Designing a minibinder against enoyl-CoA hydratase

The target is a bacterial enoyl-CoA hydratase, possibly a single domain of it.

Target sequence: MALPAVGASASLDKTITEQDIELFGQVSLDKNPVHFDEAYAKNTRFGGRIAHGMISAGLISAVIGTQVPGPGSIYLSQSLKFRAPVRIGDTVTATVTVTAVREDKPIVTLETVAKNQAGEVLVTGEAVILVDG

Starting binder: SYNWAKYGFTAIEIEIIILEADLRTDEEVLRDIEENGRGLMGNPDPAASAAATREEIRRLRRRIRELEAQQ

This is the structural model for those sequences.
């Protein structure tokens, strides 16, 4: 499998729904009431329900696994710094960009970011990917 | 699929690669906090966010140096 070039980039958009939060709670077991209970969430610093921040990381993973580098990608690591909450109805754009390729070994490093429809950074980080093939 | 010897890596080399990625993320975030005044979501005070990020950067740099000395 060919390694991607430095600068190669791909994106994915998703509008976050209540069903997405319900499904993520079921699969992850993360039932934190800040995600589900509006009365509870209104009394937090967020002032209302927020989506699980890890949903944005899942979208980053989807870009990596299906687009760049694509099939054959094996996660070695993913750093994440959460910068802003995701709210129900936000459209999240996950973008990955190849910043380094190790020619002696099939390791790819990508800058990874998720932004909302207003361009606000929701989460940023770096993925280290082994391209098997 | 995680047999690093198959790909010519030692465990130390892999750990350094991963820690360097963590460090670059923290350095970029620290720059943004200092330039734009945006704190981390769990710690929205920019000064507190910057202080926590600097401490993490110091820890990562120390760990990378320790691992490099073992090679």
């Amino acid at each position: 499998m060919a390694l991607p070039a430095v600068g190669a980039s791909a994106s994915l958009d998703k509008t976050i729904t209540e069903q997405d939060i319900e499904l993520f709670g079921q699969v992850s077991l993360d039932k934190n009431p800040v995600h589900f209970d509006e009365a509870y969430a209104k009394n937090t610093r967020f002032g209302g329900r927020i989506a699980h921040g890890m949903i944005s990381a899942g979208l980053i993973s989807a870009v990596i696994g299906t687009q760049v580098p694509g099939p054959g990608s094996i996660y070695l690591s993913q750093s994440l710094k959460f910068r802003a909450p995701v709210r129900i109805g936000d459209t999240v754009t996950a973008t990955v960009t190849v910043t380094a390729v190790r020619e002696d070994k099939p390791i790819v490093t990508l800058e990874t970011v998720a932004k909302n429809q207003a361009g606000e950074v929701l989460v940023t980080g770096e993925a280290v990917i082994l391209v098997d093939g | 699929s995680y047999n690093w010897a198959k790909y010519g890596f030692t465990a130390i080399e892999i750990e350094i690669i991963i820690l360097e990625a963590d460090l670059r993320t923290d350095e970029e975030v620290l720059r943004d906090i200092e330039e734009n005044g945006r704190g981390l979501m769990g710690n929205p005070d920019p000064a507190a966010s910057a202080a926590a990020t600097r401490e993490e950067i110091r820890r990562l740099r120390r760990r990378i140096r320790e691992l490099e000395a073992q090679q």

Nothing here has been tested at the bench: all structures and effects on binding are a model's predictions.

1. How does the starting binder fare with arginine in place of Glu35, in its first helix, and tyrosine in place of Leu40, in the loop that follows? It ranks lower, so the start remains the incumbent, the best design so far. Glu35 has no lasting contact with the target, and Leu40 only grazes the target's Phe82 and Arg83. The mutant cannot be placed reliably, leaving no new contacts to explain the drop.

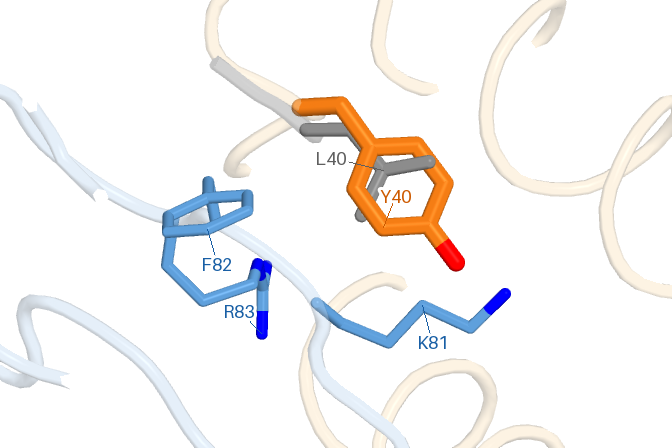
Tyrosine in place of Leu40 near Lys81, Phe82 and Arg83, with the old side chain gray, the new one orange and the target's residues blue. These views use one predicted model apiece and draw its polar contacts as dashes; the description keeps to bonds found in a majority of the models.

2. What happens with phenylalanine in place of the binder's loop residue Met41? The mutant ranks lower. Met41 nestles among the target's Phe46, Phe82, Arg83, Ala84 and Pro85, and forms a backbone hydrogen bond with Phe82. The mutant's position is uncertain, but a rigid ring plausibly fits this largely nonpolar site less well than flexible methionine.

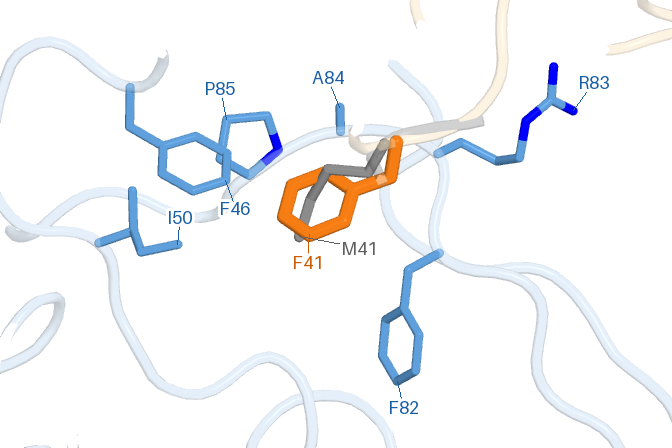
Phenylalanine in place of Met41, with the target's Phe46, Phe82, Arg83, Ala84 and Pro85.

3. Where does the binder rank with methionine in place of Phe9, in its opening loop, and asparagine in place of Asp22, in the first helix? Higher, and this mutant becomes the incumbent. Phe9 lies against the target's Lys105 and Ile107, whereas Met9 keeps only Lys105; position 22 stays at the fringe, near the target's Ser79. The binder's Ile14 now reaches Ile107 and its Ile18 reaches Val128, although its Glu13 loses a salt bridge to Lys105. Better nonpolar packing by the helix may explain the gain, but neither replacement can be credited alone.

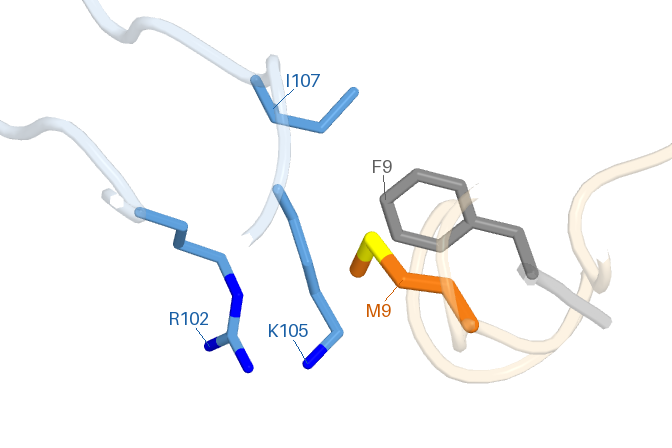
Methionine in place of Phe9, with the target's Arg102, Lys105 and Ile107.

4. What comes of leucine in place of Ile33, in the first helix, and histidine in place of Arg38, in the loop beyond it? The mutant ranks far lower. In the incumbent, Ile33 brushes the target's Arg83, while Arg38 makes a backbone hydrogen bond to it despite their like charges. Removing that repulsion might seem helpful, but the model finds no dependable placement for the mutant, and the cause stays open.

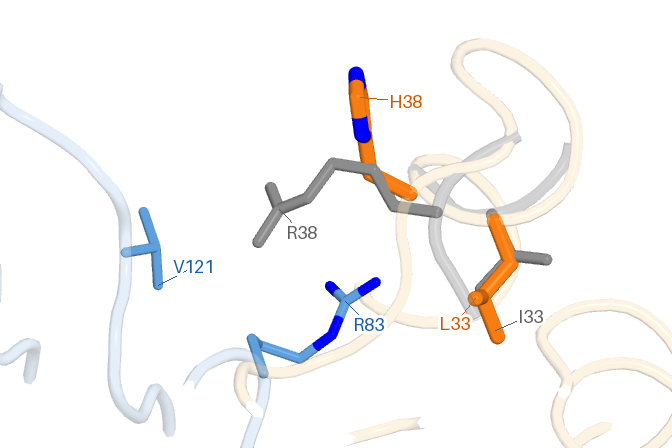
Histidine in place of Arg38 and leucine in place of Ile33, laid onto the earlier design's pose beside the target's Arg83 and Val121.

5. How does alanine in place of Val29, in the first helix, work together with tyrosine in place of Leu40? The pair ranks lower. Tyr40 settles against the target's Lys81 and Arg83, a fuller contact than leucine makes, but Ala29 only skims the Lys81 that valine rests on. The contacts show a trade without making clear why it is unfavorable.

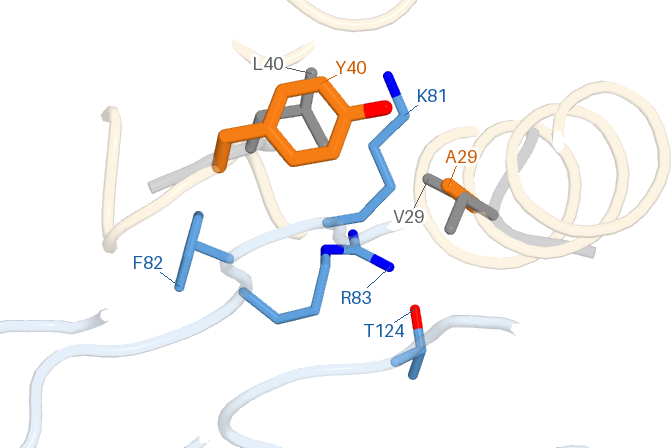
Tyrosine in place of Leu40 and alanine in place of Val29, with the target's Lys81, Phe82, Arg83 and Thr124.

6. What follows from asparagine in place of Thr25 and threonine in place of Asp32, in the first helix, with aspartate in place of Gly39 and glutamate in place of Met41, in the loop? The mutant ranks lower. The binder shifts on the target, and Asn25 trades threonine's hydrogen bonds with the target's Ser79 and Glu126 for one with Lys81. Thr32 loses the salt bridge to the target's Arg83, and neither Asp39 nor Glu41 holds a contact. A charge probably suits methionine's nonpolar site poorly, though any of these replacements could contribute.

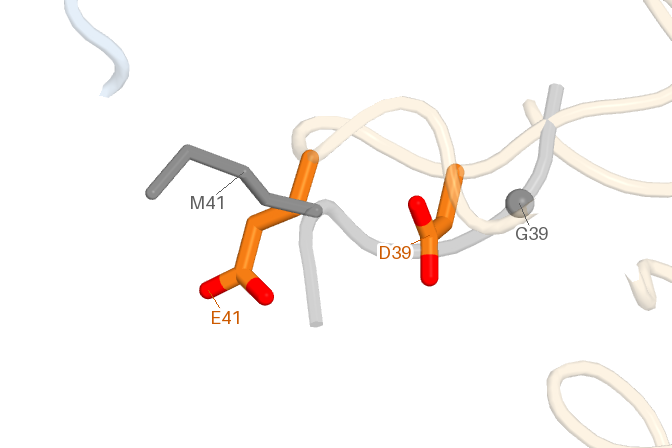
Glutamate in place of Met41 and aspartate in place of Gly39, with the old binder laid onto the new pose and no target residue near enough to draw.

7. What is the effect of lysine in place of Glu28, threonine in place of Arg38, tyrosine in place of Leu40 and, in the second helix, aspartate in place of Ser49? This mutant ranks higher and takes over as incumbent. Glu28, in the first helix, sits near the like-charged Glu111 of the target; Lys28 forms a salt bridge there and hydrogen-bonds to Thr124. Thr38 removes a positive charge beside the target's Arg83 and adds a hydrogen bond to it. Tyr40 lies along the target's Lys81 and Arg83, whose long side chains offer a ring some nonpolar surface, while position 49 stays out of contact. Better charge matching is a likely reason, though no replacement is isolated.

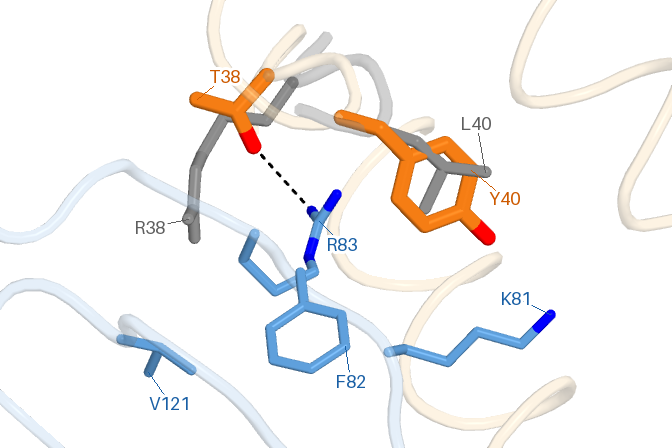
Tyrosine in place of Leu40 and threonine in place of Arg38, with the target's Lys81, Phe82, Arg83 and Val121.

8. How does the binder respond to alanine in place of Gly8, in the opening loop? It ranks lower. Either residue only grazes the target's Lys105, but the binder's Ile14 loses its contact with Ile107. Glycine may permit a loop shape that helps seat the neighboring helix.

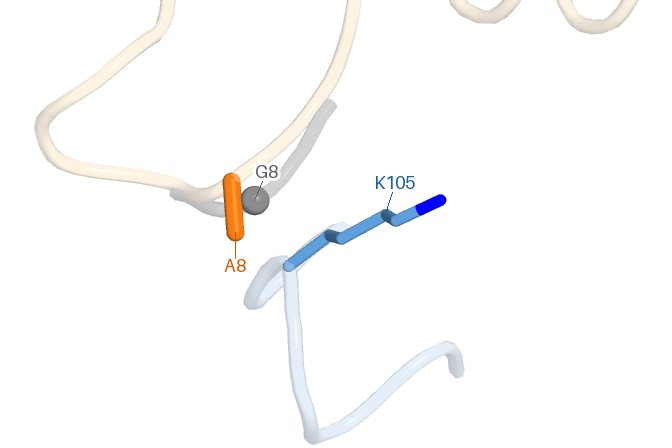
Alanine in place of Gly8, beside the target's Lys105.

9. What about phenylalanine in place of Ile17, in the first helix, with alanine in place of Tyr40? The result ranks far lower. Ile17 touches the target's Arg102, Ile107 and Val128, while Phe17 retains only Arg102, and the binder's Ile14 also leaves Ile107. Ala40 cannot cover the target's Lys81 and Arg83 as tyrosine does. Packing thins in separate regions, and both losses may matter.

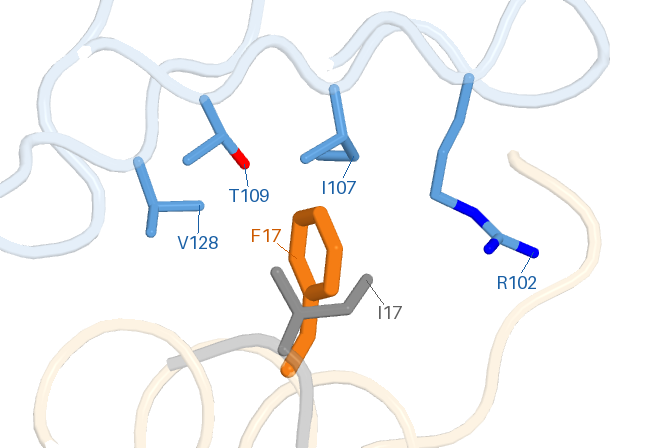
Phenylalanine in place of Ile17, with the target's Arg102, Ile107, Thr109 and Val128.

10. Where does a mutant land with tryptophan in place of Tyr7, lysine in place of Ala21, aspartate in place of Val29 and glutamine in place of Tyr40? It ranks far lower. In the incumbent, Tyr7 of the opening loop rests on the target's Pro106 and Leu130, Ala21 of the first helix on Glu126, and Val29 and Tyr40 on Lys81 and Arg83. Added bulk or polarity could upset these close fits, but the mutant's placement is too uncertain to tell.

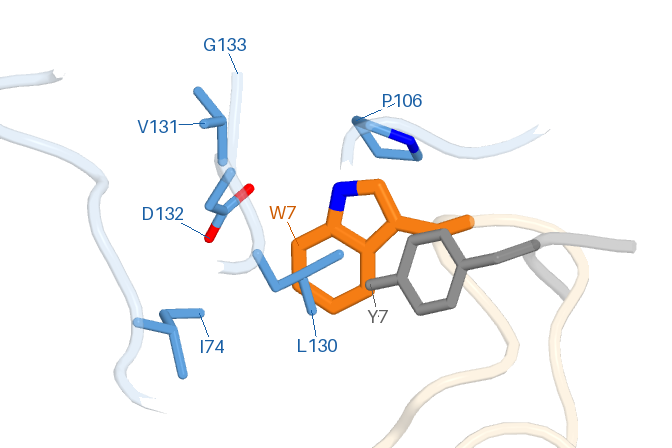
Tryptophan in place of Tyr7, with target residues including Ile74, Pro106, Leu130 and Asp132.

11. What results from serine in place of Ile14 and glycine in place of Asp26, both in the first helix? The mutant ranks lower. Small, polar Ser14 gives up the target's Ile107, and Gly26 gives up a salt bridge to Lys81. The binder's Ile17 and Ile18 also lose contact with Arg102 and Val128, respectively. Lost packing and glycine's tendency to loosen helices are both plausible causes.

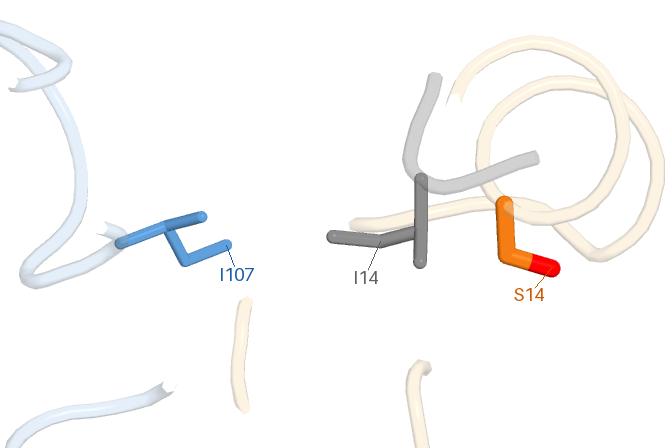
Serine in place of Ile14, near the target's Ile107.

12. How does alanine in place of Val29 do by itself in the present incumbent? It ranks higher and is carried forward. Valine touches the target's Lys81 and Arg83, and alanine keeps only Lys81, but the binder's Asp32 now leans on Arg83. Its Lys28 gains a salt bridge to the target's Glu126 and its Met41 a backbone hydrogen bond to Arg45, while Thr25 and Lys28 each give up a hydrogen bond. A small, helix-favoring residue may let its neighbors settle. Mutant 5 also pairs Ala29 with Tyr40 yet ranks lower, so the benefit seems to depend on the surrounding sequence.

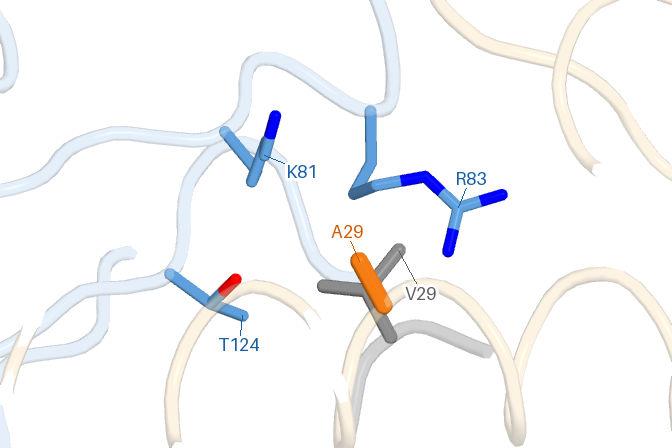
Alanine in place of Val29, with the target's Lys81, Arg83 and Thr124.

13. What happens with phenylalanine in place of Met9, glutamate in place of Lys28, lysine in place of Thr38 and leucine in place of Tyr40? The mutant ranks far lower. Glu28 exchanges salt bridges with the target's Glu111 and Glu126 for repulsion near Glu111. Phe9 reaches the target's Ile107 again, while the binder's Ile14 loses Ile107 and its Ile18 loses Val128, mirroring mutant 3. Lys38 pairs with the target's Glu120 but drops the bond to Arg83, and Leu40 keeps tyrosine's partners. The charge reversal and poorer helix packing are the likeliest causes.

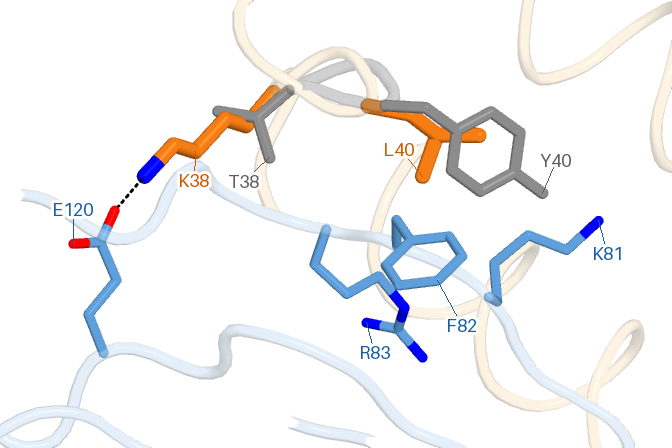
Leucine in place of Tyr40 and lysine in place of Thr38, with the target's Lys81, Phe82, Arg83 and Glu120.

14. What does alanine in place of Arg65, in the second helix, do? The mutant ranks about level, and the incumbent stays. Neither residue engages the target, which fits the outcome; a hydrogen bond gained between the binder's Thr38 and the target's Arg83 brings no evident benefit.

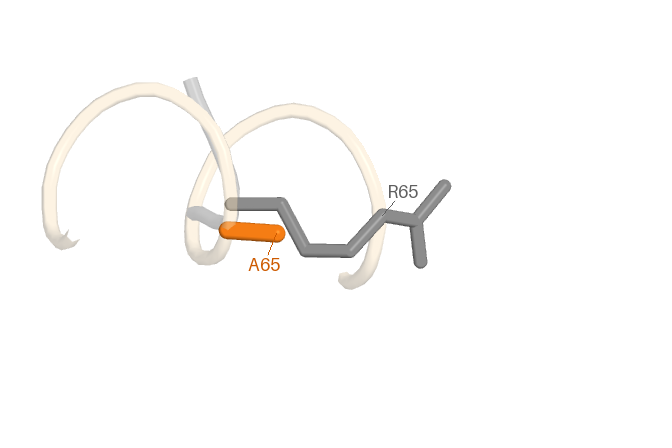
Alanine in place of Arg65, with no target residue near enough to draw.

15. How does the binder fare with aspartate in place of Ile17? It ranks lower. Asp17 forms a salt bridge with the target's Arg102 but gives up isoleucine's packing against Arg102 and Val128. The ion pair apparently cannot make up for that nonpolar fit. Phe17 in mutant 9 also loses Val128, suggesting that shape counts too.

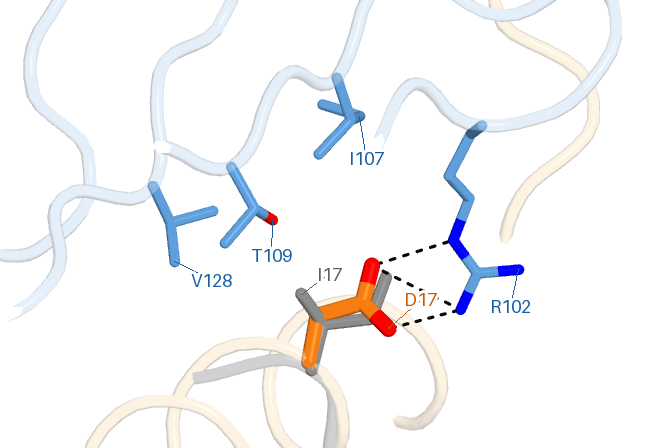
Aspartate in place of Ile17, with the target's Arg102, Ile107, Thr109 and Val128.

16. What comes of alanine in place of Asp26? The ranking is essentially unchanged, and the incumbent keeps Asp26. The salt bridge to the target's Lys81 disappears, while the binder's Thr25 regains a hydrogen bond to the backbone of Glu126. The bridge therefore looks dispensable, hinting that its loss is not the main problem in mutant 11.

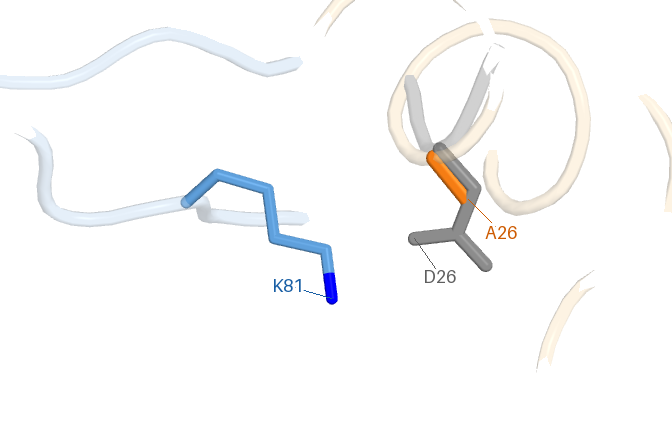
Alanine in place of Asp26, beside the target's Lys81.

17. What is the effect of leucine in place of each of Tyr2, Ile18 and Ile33, with histidine in place of Gly39? The mutant ranks far lower. In the opening loop, position 2 moves from the target's Leu76 to Ile74 and Leu130, while position 18 leaves Ser77 and Val128 for Leu76. Positions 33 and 39 make little contact either way. The binder's Ile14, Ile17 and Ala21 lose Ile107, Val128 and Glu126, respectively. This loosening along the helix probably outweighs a new salt bridge from its Lys6 to the target's Asp132.

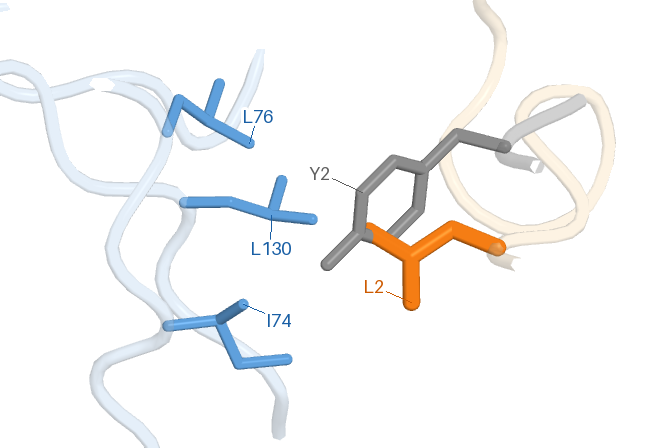
Leucine in place of Tyr2, with the target's Ile74, Leu76 and Leu130.

18. How does a mutant do with methionine in place of Tyr7, lysine in place of Gly8, isoleucine in place of Ala29 and valine in place of Ala52? It ranks far lower. The replacements remove the ring that rests on the target's Pro106 and Leu130, put a positive charge near Lys105 and add bulk beside Lys81; position 52, in the second helix, has no lasting contact to lose. With no trustworthy placement for the mutant, these remain only possible causes.

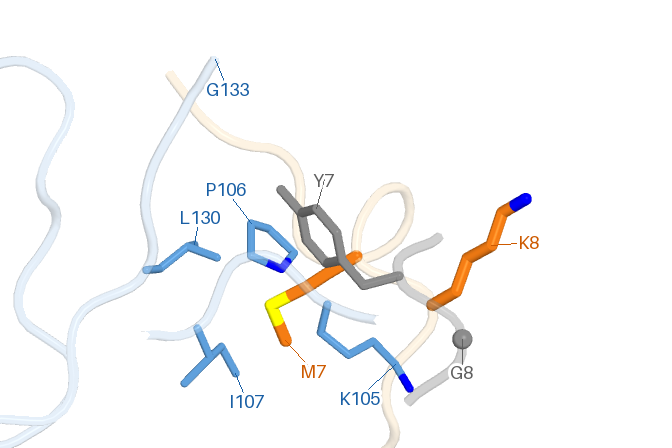
Methionine in place of Tyr7 and lysine in place of Gly8, with the target's Lys105, Pro106, Ile107 and Leu130.

The best design overall is mutant 12, which ranks far higher than the start and has a confidently predicted interface. It carries Met9, Asn22, Lys28, Ala29, Thr38, Tyr40 and Asp49.

Final binder: SYNWAKYGMTAIEIEIIILEANLRTDEKALRDIEENGTGYMGNPDPAADAAATREEIRRLRRRIRELEAQQ

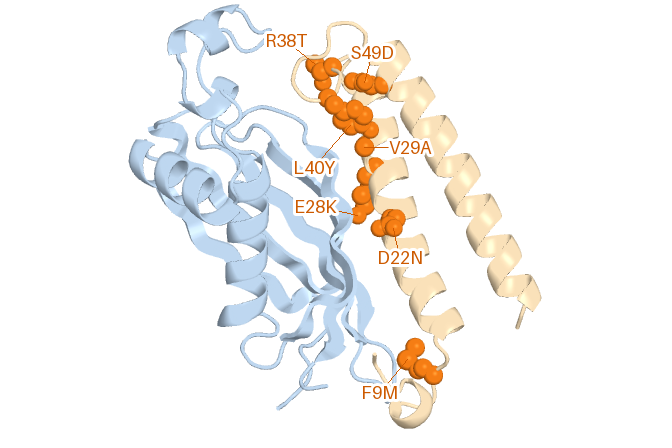
The final complex, with the target pale blue, the binder pale orange and the side chains that differ from the start as orange spheres.

The predictions favor a binder whose first helix lies on the target's strands, with a loop holding on at each end. In the helix, they favor isoleucine at 14, 17 and 18, covering the target's Ile107 and Val128, and a small alanine at 29 once its neighbors are in place. The helix's polar side chains match the target: Arg24 and Lys28 face the acidic patch of Glu111 and Glu126, Thr25 hydrogen-bonds to Ser79, and Asp32 pairs with Arg83. The binder's Asp26 and Arg65 can each give way to alanine at little predicted cost.

In the opening loop, the favored design keeps aromatic rings at 2 and 4 against the target's Leu76 and at 7 against Pro106 and Leu130, followed by Gly8 and Met9. In the other loop, it has uncharged Thr38 by the target's Arg83, Tyr40 along Lys81 and Arg83, and flexible Met41 beside Phe46 and Phe82. Several of these choices are tested only in combination, and some not at all. The predictions argue against a negative charge at 17, a ring at 41, losing glycine at 8 and, less directly, an acid at 28 or any replacement that draws the helix's isoleucines off the target.